# Mutating a minibinder against an outer membrane beta-barrel

The surface covered by this 71-residue helical minibinder is a stretch of strands and loops on an outer membrane beta-barrel protein from Silvanigrellaceae. It mixes greasy phenylalanines, isoleucines and valines with polar serines, aspartates and tyrosines.

Target sequence: MKNCIFKTLTFLISIGSFSSIYAMVDIMGSGGYSNYPNFGSSNFKGWNAGAKVLVTDSPSTFDWVFGGGFRYENVKADNSDSGVSISSTITTFQLGGDIGFKIMPIKEISLYALGSLYIGVYNNYSNTITFNGFSGSVNPSINSNWNIGIGGTGLFNVTPDFGIGAGIYVARGAMSYSDTTSNGYTSKGSSGGYNIYNYNLVACYSF

Starting binder: SEEPKEVAKIILEALRNGKSKKEIIEIMVEFEKQGILEKYPDLGYDVLRAAVYLIMFGDREEAIKIFESVV

In silico complex, binder last:
């Protein structure tokens, strides 16, 4: 966790340093609902929170934007069948980049369309299983986790510097994992492709 | 000891013969009721792993490979 915070601060400082050459910086904070409806055979639901720094060339009605940020996601699924219950949690901290455009049809409204690539730099996949009286945890190691997607955000600009609104992110991800049996066999797996749907409230400060 | 291997073989044969997920889980629960998973904790852990692969991942083939490694 501390490593992820340091990496995030270093990443954001790097983007901020680049932006000192250009006129506009948008800092977005977001939080809301996350859904992985088809992760393996399971539907995971939970929440996410994050922030990103977006840089533009100049203030206008249409701007190209680029930047990056972080995203924390915590999603859960529960299943039971014939006396077995499994409670699963996926927790990720991701870093990534965004590129796209910003439109201000009027000064009170900002609209963003972004393509994004994010990589999990901390990933935890925890499974707690109970067979009546026998229970334990099965926590595969995550070898890779990434997603690529498209997002849209709409803001109402309360002031020239501050907007609030909502966003959606629709993505396709891939996760690979491994675990070792009692006999030394290394079980390898992949989620295959899985879909991510994030629905967020967004606040944005520009300077 | 051969008892964990015989248990794994029974579960493996059920998986290979196309028994339903529910039927496989019921076999696993029956062995748990007999106290076998507690008696042999390594087998118990492998049964838990296979259940995760079956129920959460939907990966019957990897569950098969887990028990193939035991027998």
């Amino acid at each position: 966790m501390k490593n992820c915070i340091f990496k995030t601060l270093t990443f954001l400082i790097s983007i901020g340093s680049f932006s000192s050459i250009y006129a506009m910086v948008d800092i977005m904070g977001s939080g809301g609902y996350s859904n992985y409806p088809n992760f393996g055979s399971s539907n995971f639901k939970g929440w996410n929170a994050g922030a990103k720094v977006l840089v533009t060339d100049s203030p206008s009605t249409f701007d190209w934007v680029f930047g990056g940020g972080f995203r924390y996601e915590n999603v859960k699924a529960d299943n039971s069948d014939s006396g077995v219950s499994i409670s699963s949690t996926i927790t990720t901290f991701q870093l990534g980049g965004d590129i796209g455009f910003k439109i201000m049809p009027i000064k009170e409204i900002s609209l963003y369309a972004l393509g994004s690539l994010y990589i999990g730099v901390y990933n935890n996949y925890s499974n707690t299983i109970t067979f009546n009286g026998f229970s334990g945890s099965v926590n595969p190691s995550i070898n890779s986790n990434w997603n690529i997607g498209i997002g849209g955000t709409g803001l109402f600009n309360v002031t020239p510097d501050f907007g609030i609104g909502a966003g959606i992110y629709v993505a396709r991800g891939a996760m690979s994992y491994s675990d070792t049996t009692s006999n030394g066999y290394t079980s390898k797996g992949s989620s295959g492709g899985y879909n991510i749907y994030n629905y967020n409230l967004v606040a944005c400060y520009s300077f | 000891s051969e008892e964990p291997k015989e248990v794994a073989k029974i579960i493996l044969e059920a998986l290979r013969n196309g028994k339903s997920k529910k039927e496989i889980i019921e076999i696993m629960v029956e062995f748990e009721k007999q106290g076998i998973l507690e008696k042999y904790p390594d087998l118990g852990y492998d049964v838990l792993r296979a259940a995760v692969y079956l129920i959460m991942f939907g990966d019957r083939e990897e569950a098969i490979k887990i028990f193939e490694s035991v027998v």

All structures and outcomes here were predicted by computer, and none came from an experiment. A script chose the mutations, applying each set to the best design so far, called the parent sequence. Mutated residues always belong to the binder.

## K22→L/V47→E/L48→M

Binder K22 grazed target D81 and S82. On helix 3, V47 rested on target F131, and L48 on I129, F131, F134 and G136. The mutant came out behind in the prediction. M48 kept those partners, but E47 only brushed F131, and binder A51 lost it. A charge probably suited this greasy patch poorly, though its effect was not isolated.

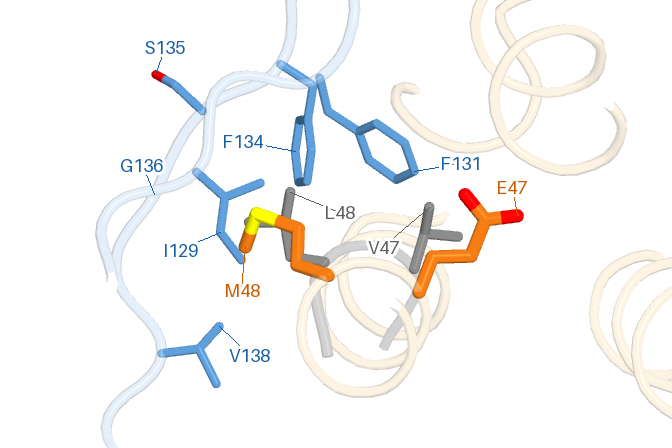
L48→M and V47→E near target I129, F131 and F134, with old side chains gray, new ones orange and target residues blue. In every panel, a dashed line is a polar contact in that particular model; only those that persist from model to model count as bonds in the text.

## K22→S/K33→Y/V47→P

The two helix 2 lysines skimmed the target, K22 at D81 and S82 and K33 at N132, while V47 met F131. This combination was predicted to be severely damaging, and no reliable binding arrangement emerged. Proline lacks a backbone NH and may have disrupted helix 3.

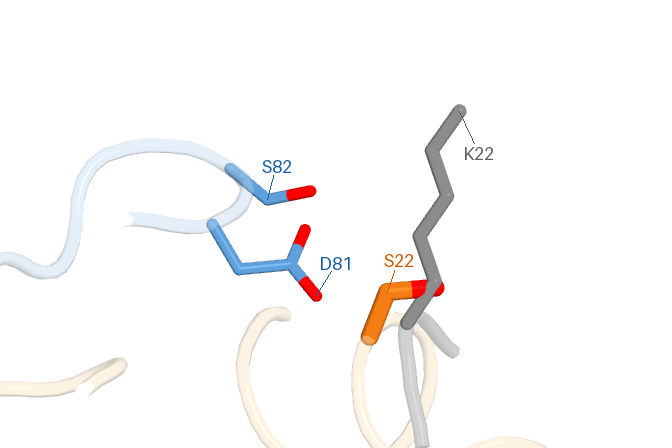
K22→S near target D81 and S82, overlaid on the parent's pose.

## Y53→H

On helix 3, Y53 lay against target Y177 and hydrogen-bonded to S187. Histidine was predicted to strengthen binding and entered the parent sequence. It kept both contacts, while binder I25, I55 and I66 gained contacts with target D81, S41 and S187, respectively. Perhaps the smaller ring let the binder settle closer.

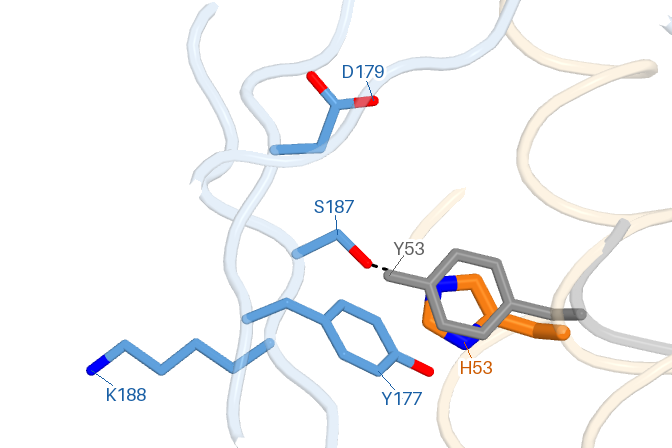
Y53→H beside target Y177 and S187.

## E26→K/E32→Q

On helix 2, E26 brushed target S82, and E32 lay along F131 to F134, hydrogen-bonding to that turn. The pair was predicted to be neutral and was not kept. K26 found no lasting partner, and Q32 stayed against the turn without hydrogen bonds, suggesting those bonds were dispensable.

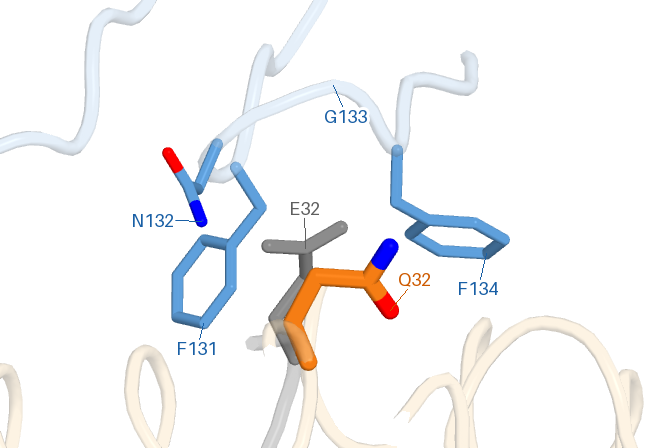
E32→Q beside target F131, N132, G133 and F134.

## E32→N/S69→K/V70→I

E32 held that same turn. On helix 4, S69 touched target Y185 and bonded through its backbone to N183, which V70 grazed. The prediction tolerated all three without gain, so the parent stood. N32 touched target F131 and bonded to the N132 backbone. The helix 4 contacts persisted, plausibly because a backbone bond needs no particular side chain.

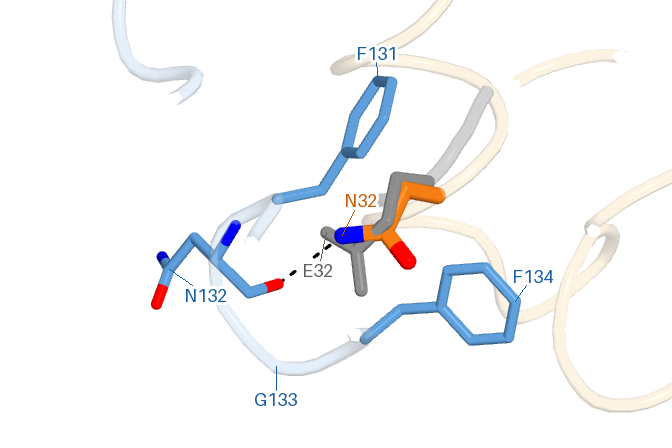
E32→N near target F131 and N132.

## L37→V/I55→V

Loop residue L37 leaned on target F134, while I55 of helix 3 covered V84 and I86. Shortening both was computed to make little difference, and neither change was retained. V37 still reached F134, and V55 kept I86 but lost V84. Smaller hydrophobic side chains apparently sufficed.

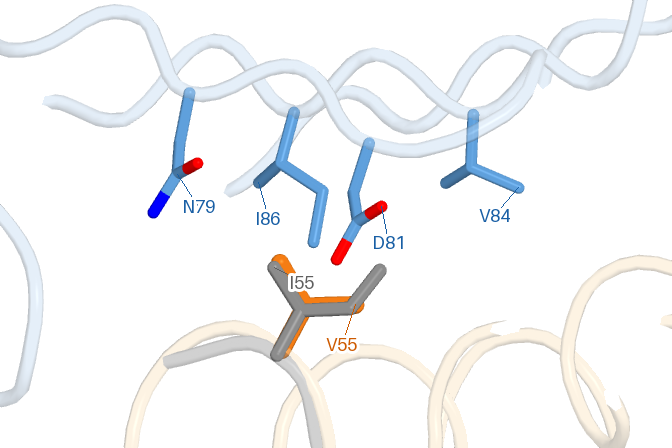
I55→V near target V84 and I86.

## K22→N/R49→K

K22 lightly touched target S82. R49, on helix 3, lay on target V138 and T181, formed a salt bridge with D179 and bonded to the T180 backbone. The mutant came out level in the prediction and was set aside. N22 remained peripheral, and K49 preserved both polar interactions, which may explain the tie.

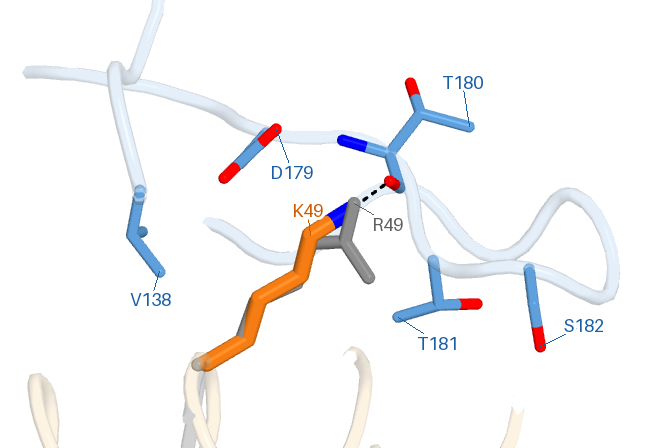
R49→K beside target V138, D179 and T180.

## R49→G

Glycine removed the R49 side chain that paired with target D179. This was computed to be favorable and was carried forward. G49 scarcely reached target V138, but binder Y45 gained a hydrogen bond to D179. Removing a long, charged side chain may have given the tyrosine access to the aspartate.

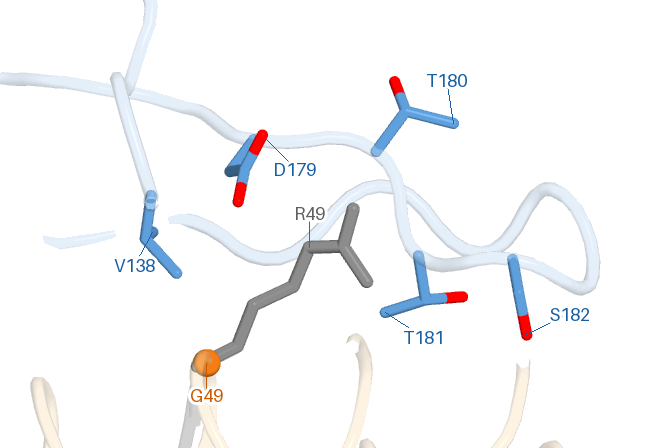
R49→G near target V138, D179 and T181.

## E38→I/D46→L

Loop residue E38 touched target F134, and D46 on helix 3 hydrogen-bonded to the side chain and backbone of target S182. The mutant fell far behind in the prediction. I38 kept F134, while L46 rested on target T181 without those bonds. Leaving S182 unpartnered beside a greasy group may have been costly, although I38 could share the blame.

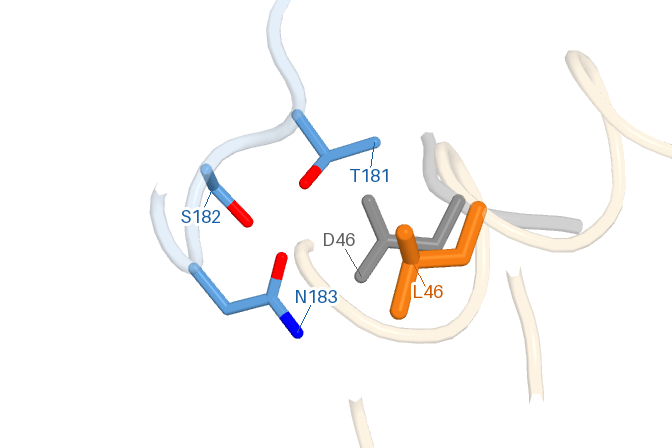
D46→L beside target T181 and S182.

## D46→N/H53→E/F57→T

D46 bonded to target S182, H53 contacted Y177 and S187, and F57, ending helix 3, spread across F39, G40, Y125, Y177 and S191. Together the mutations were predicted to weaken binding. N46 kept its bonds, but E53 lost S187, and T57 traded the ring's contacts for a backbone bond to target S41. The losses around target Y177 were a plausible cause.

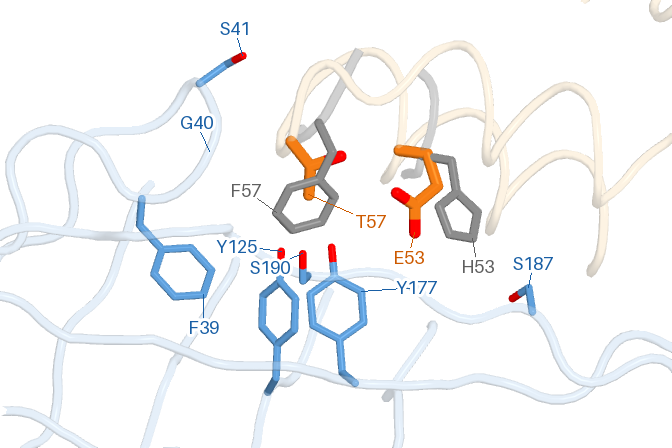
F57→T and H53→E near target F39, Y125, Y177 and S187.

## M56→F

Late in helix 3, M56 nestled against target F44 and I86, its backbone bonded to that of S41. Phenylalanine was predicted to be strongly deleterious. It retained S41 and I86 and reached target S42 and N79, but lost F44. A rigid ring probably fitted less well than flexible methionine.

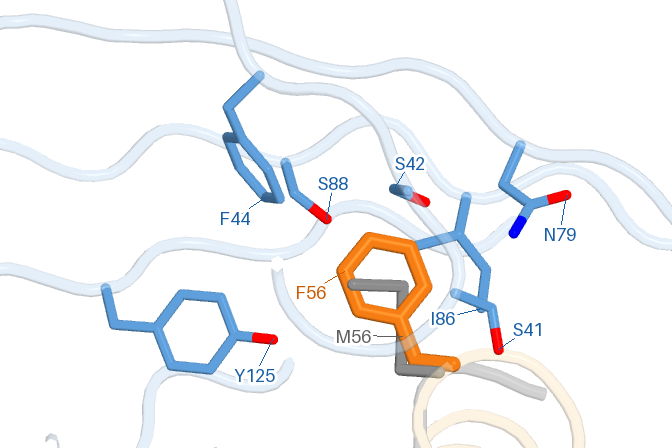
M56→F among target S41, F44, N79 and I86.

## E32→Q/G49→Q/F57→I

E32 lay on target F131, G133 and F134, G49 hardly met V138, and F57 covered the patch around Y125 and Y177. The trio came out ahead in the prediction and became the parent sequence. Q32 kept both phenylalanines. Q49 reached target V138, D179 and T181 and bonded to the T180 backbone, while I57 kept Y177 and made backbone bonds to S41. Refilling position 49 without a charge may have helped, but no single mutation could be credited.

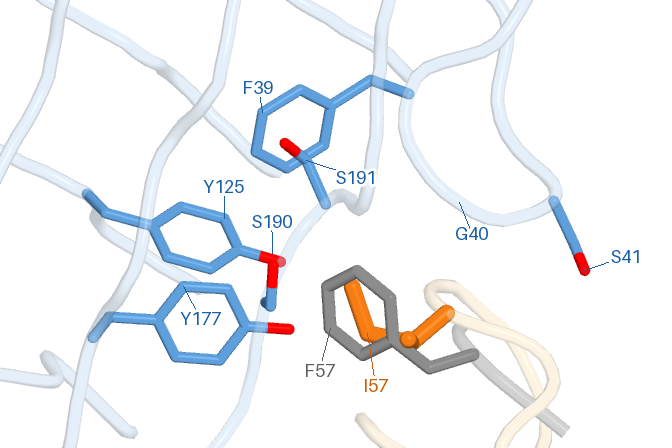
F57→I near target S41, Y125 and Y177.

## M56→H

M56 now sat against target A77, N79 and I86. Histidine was computed to be highly unfavorable. It gained hydrogen bonds to target S42 and S88 and touched F44, yet abandoned methionine's packing partners. As with phenylalanine, the site seemed to prefer a flexible chain to a ring.

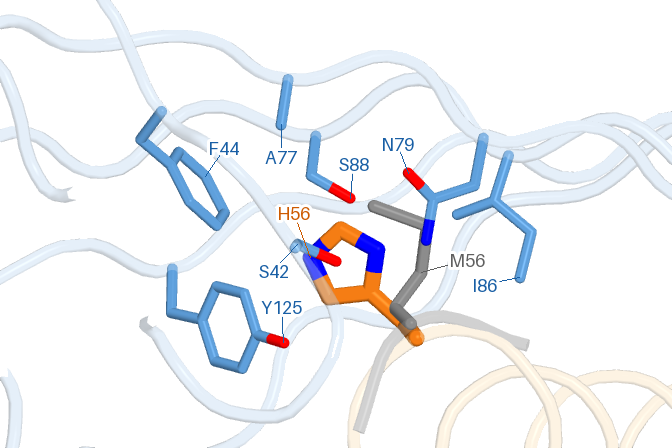
M56→H among target S42, A77, I86 and S88.

## K21→Q/G44→A

K21 on helix 2 formed a salt bridge with target D81, while G44 on helix 3 had no consistent partner. The pair was predicted to be advantageous and was adopted. Q21 hydrogen-bonded to D81, and A44 reached target F134. Alanine may have both added packing and steadied the helix, though it was never tried alone.

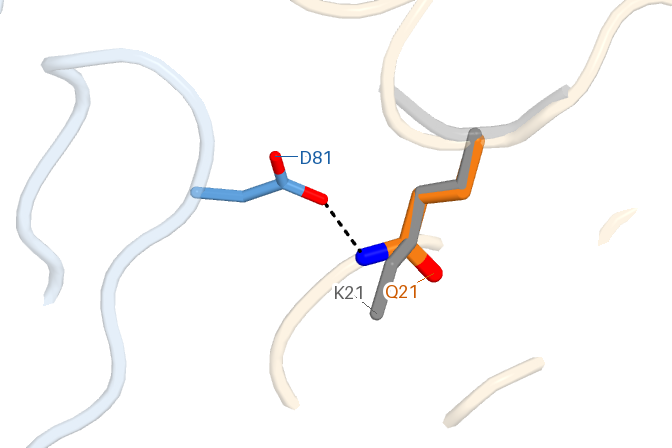
K21→Q beside target D81.

## L37→F

From its loop, L37 touched target F131 and F134. The prediction put this mutant behind its parent. F37 met the same two residues, so the contacts did not explain the decline.

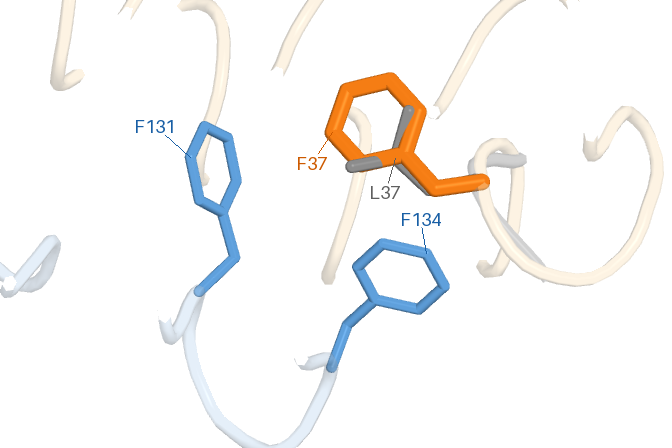
L37→F beside target F131 and F134.

## L37→V/Y45→W/L48→S

L37 and L48 both covered target F131 and F134, while Y45 touched V138 and bonded to D179. The set was predicted to be tolerated, leaving the parent unchanged. V37 and S48 largely withdrew from the phenylalanines, but W45 extended to target T181 and S182 and bonded to the T180 backbone. The larger ring may have offset those losses.

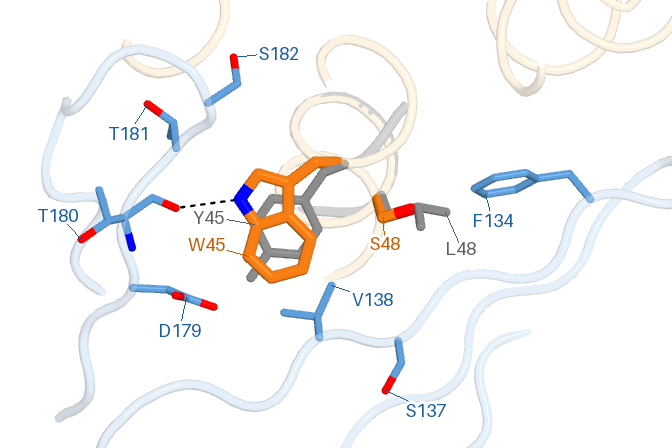
Y45→W and L48→S near target F134, V138, D179 and T180.

## D46→Q

D46 still hydrogen-bonded to target S182. Glutamine was computed to be neutral and was not adopted. Q46 shifted to target T181, while binder D42 picked up a hydrogen bond to S182, possibly compensating.

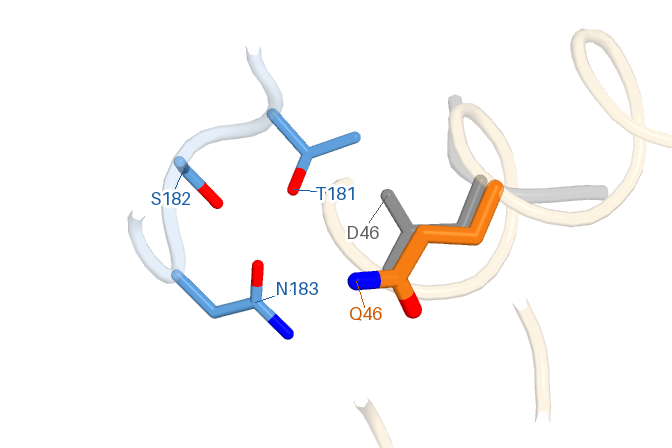
D46→Q near target T181 and S182.

## The resulting design

The best design carried K21→Q/E32→Q/G44→A/R49→Q/Y53→H/F57→I and came out far ahead of the start in the prediction, with a confidently modelled interface.

Final binder: SEEPKEVAKIILEALRNGKSQKEIIEIMVEFQKQGILEKYPDLAYDVLQAAVHLIMIGDREEAIKIFESVV

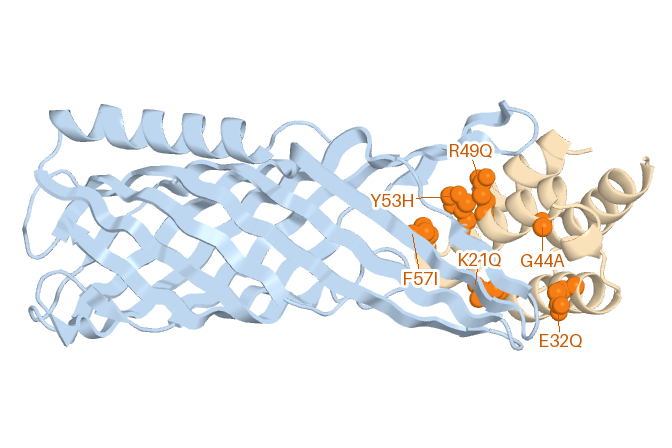
The final complex, with the target pale blue, the binder pale orange and side chains that differ from the start as orange spheres.

## What this target wants

The predictions favored hydrophobic cover for target F131 and F134, supplied by binder M28, V29, L37, A44 and L48, although thinner cover was tolerated alongside W45. At target N79 and I86, they favored an aliphatic side chain at binder position 55 and, most clearly, flexible methionine at 56. The backbone of binder residues 56 and 57 held target S41.

Along the polar stretch from target D179 to S187, the favored binder offered hydrogen-bonding groups: Y45, D46, Q49, H53 and E62. Its original salt bridges were expendable, with glutamine serving at positions 21 and 49.

The predictions argued against rings at binder position 56 and phenylalanine at 37. Less certainly, since these came with other mutations, they discouraged glutamate or proline at 47, greasy replacements at 38 and 46, and glutamate at 53 paired with threonine at 57.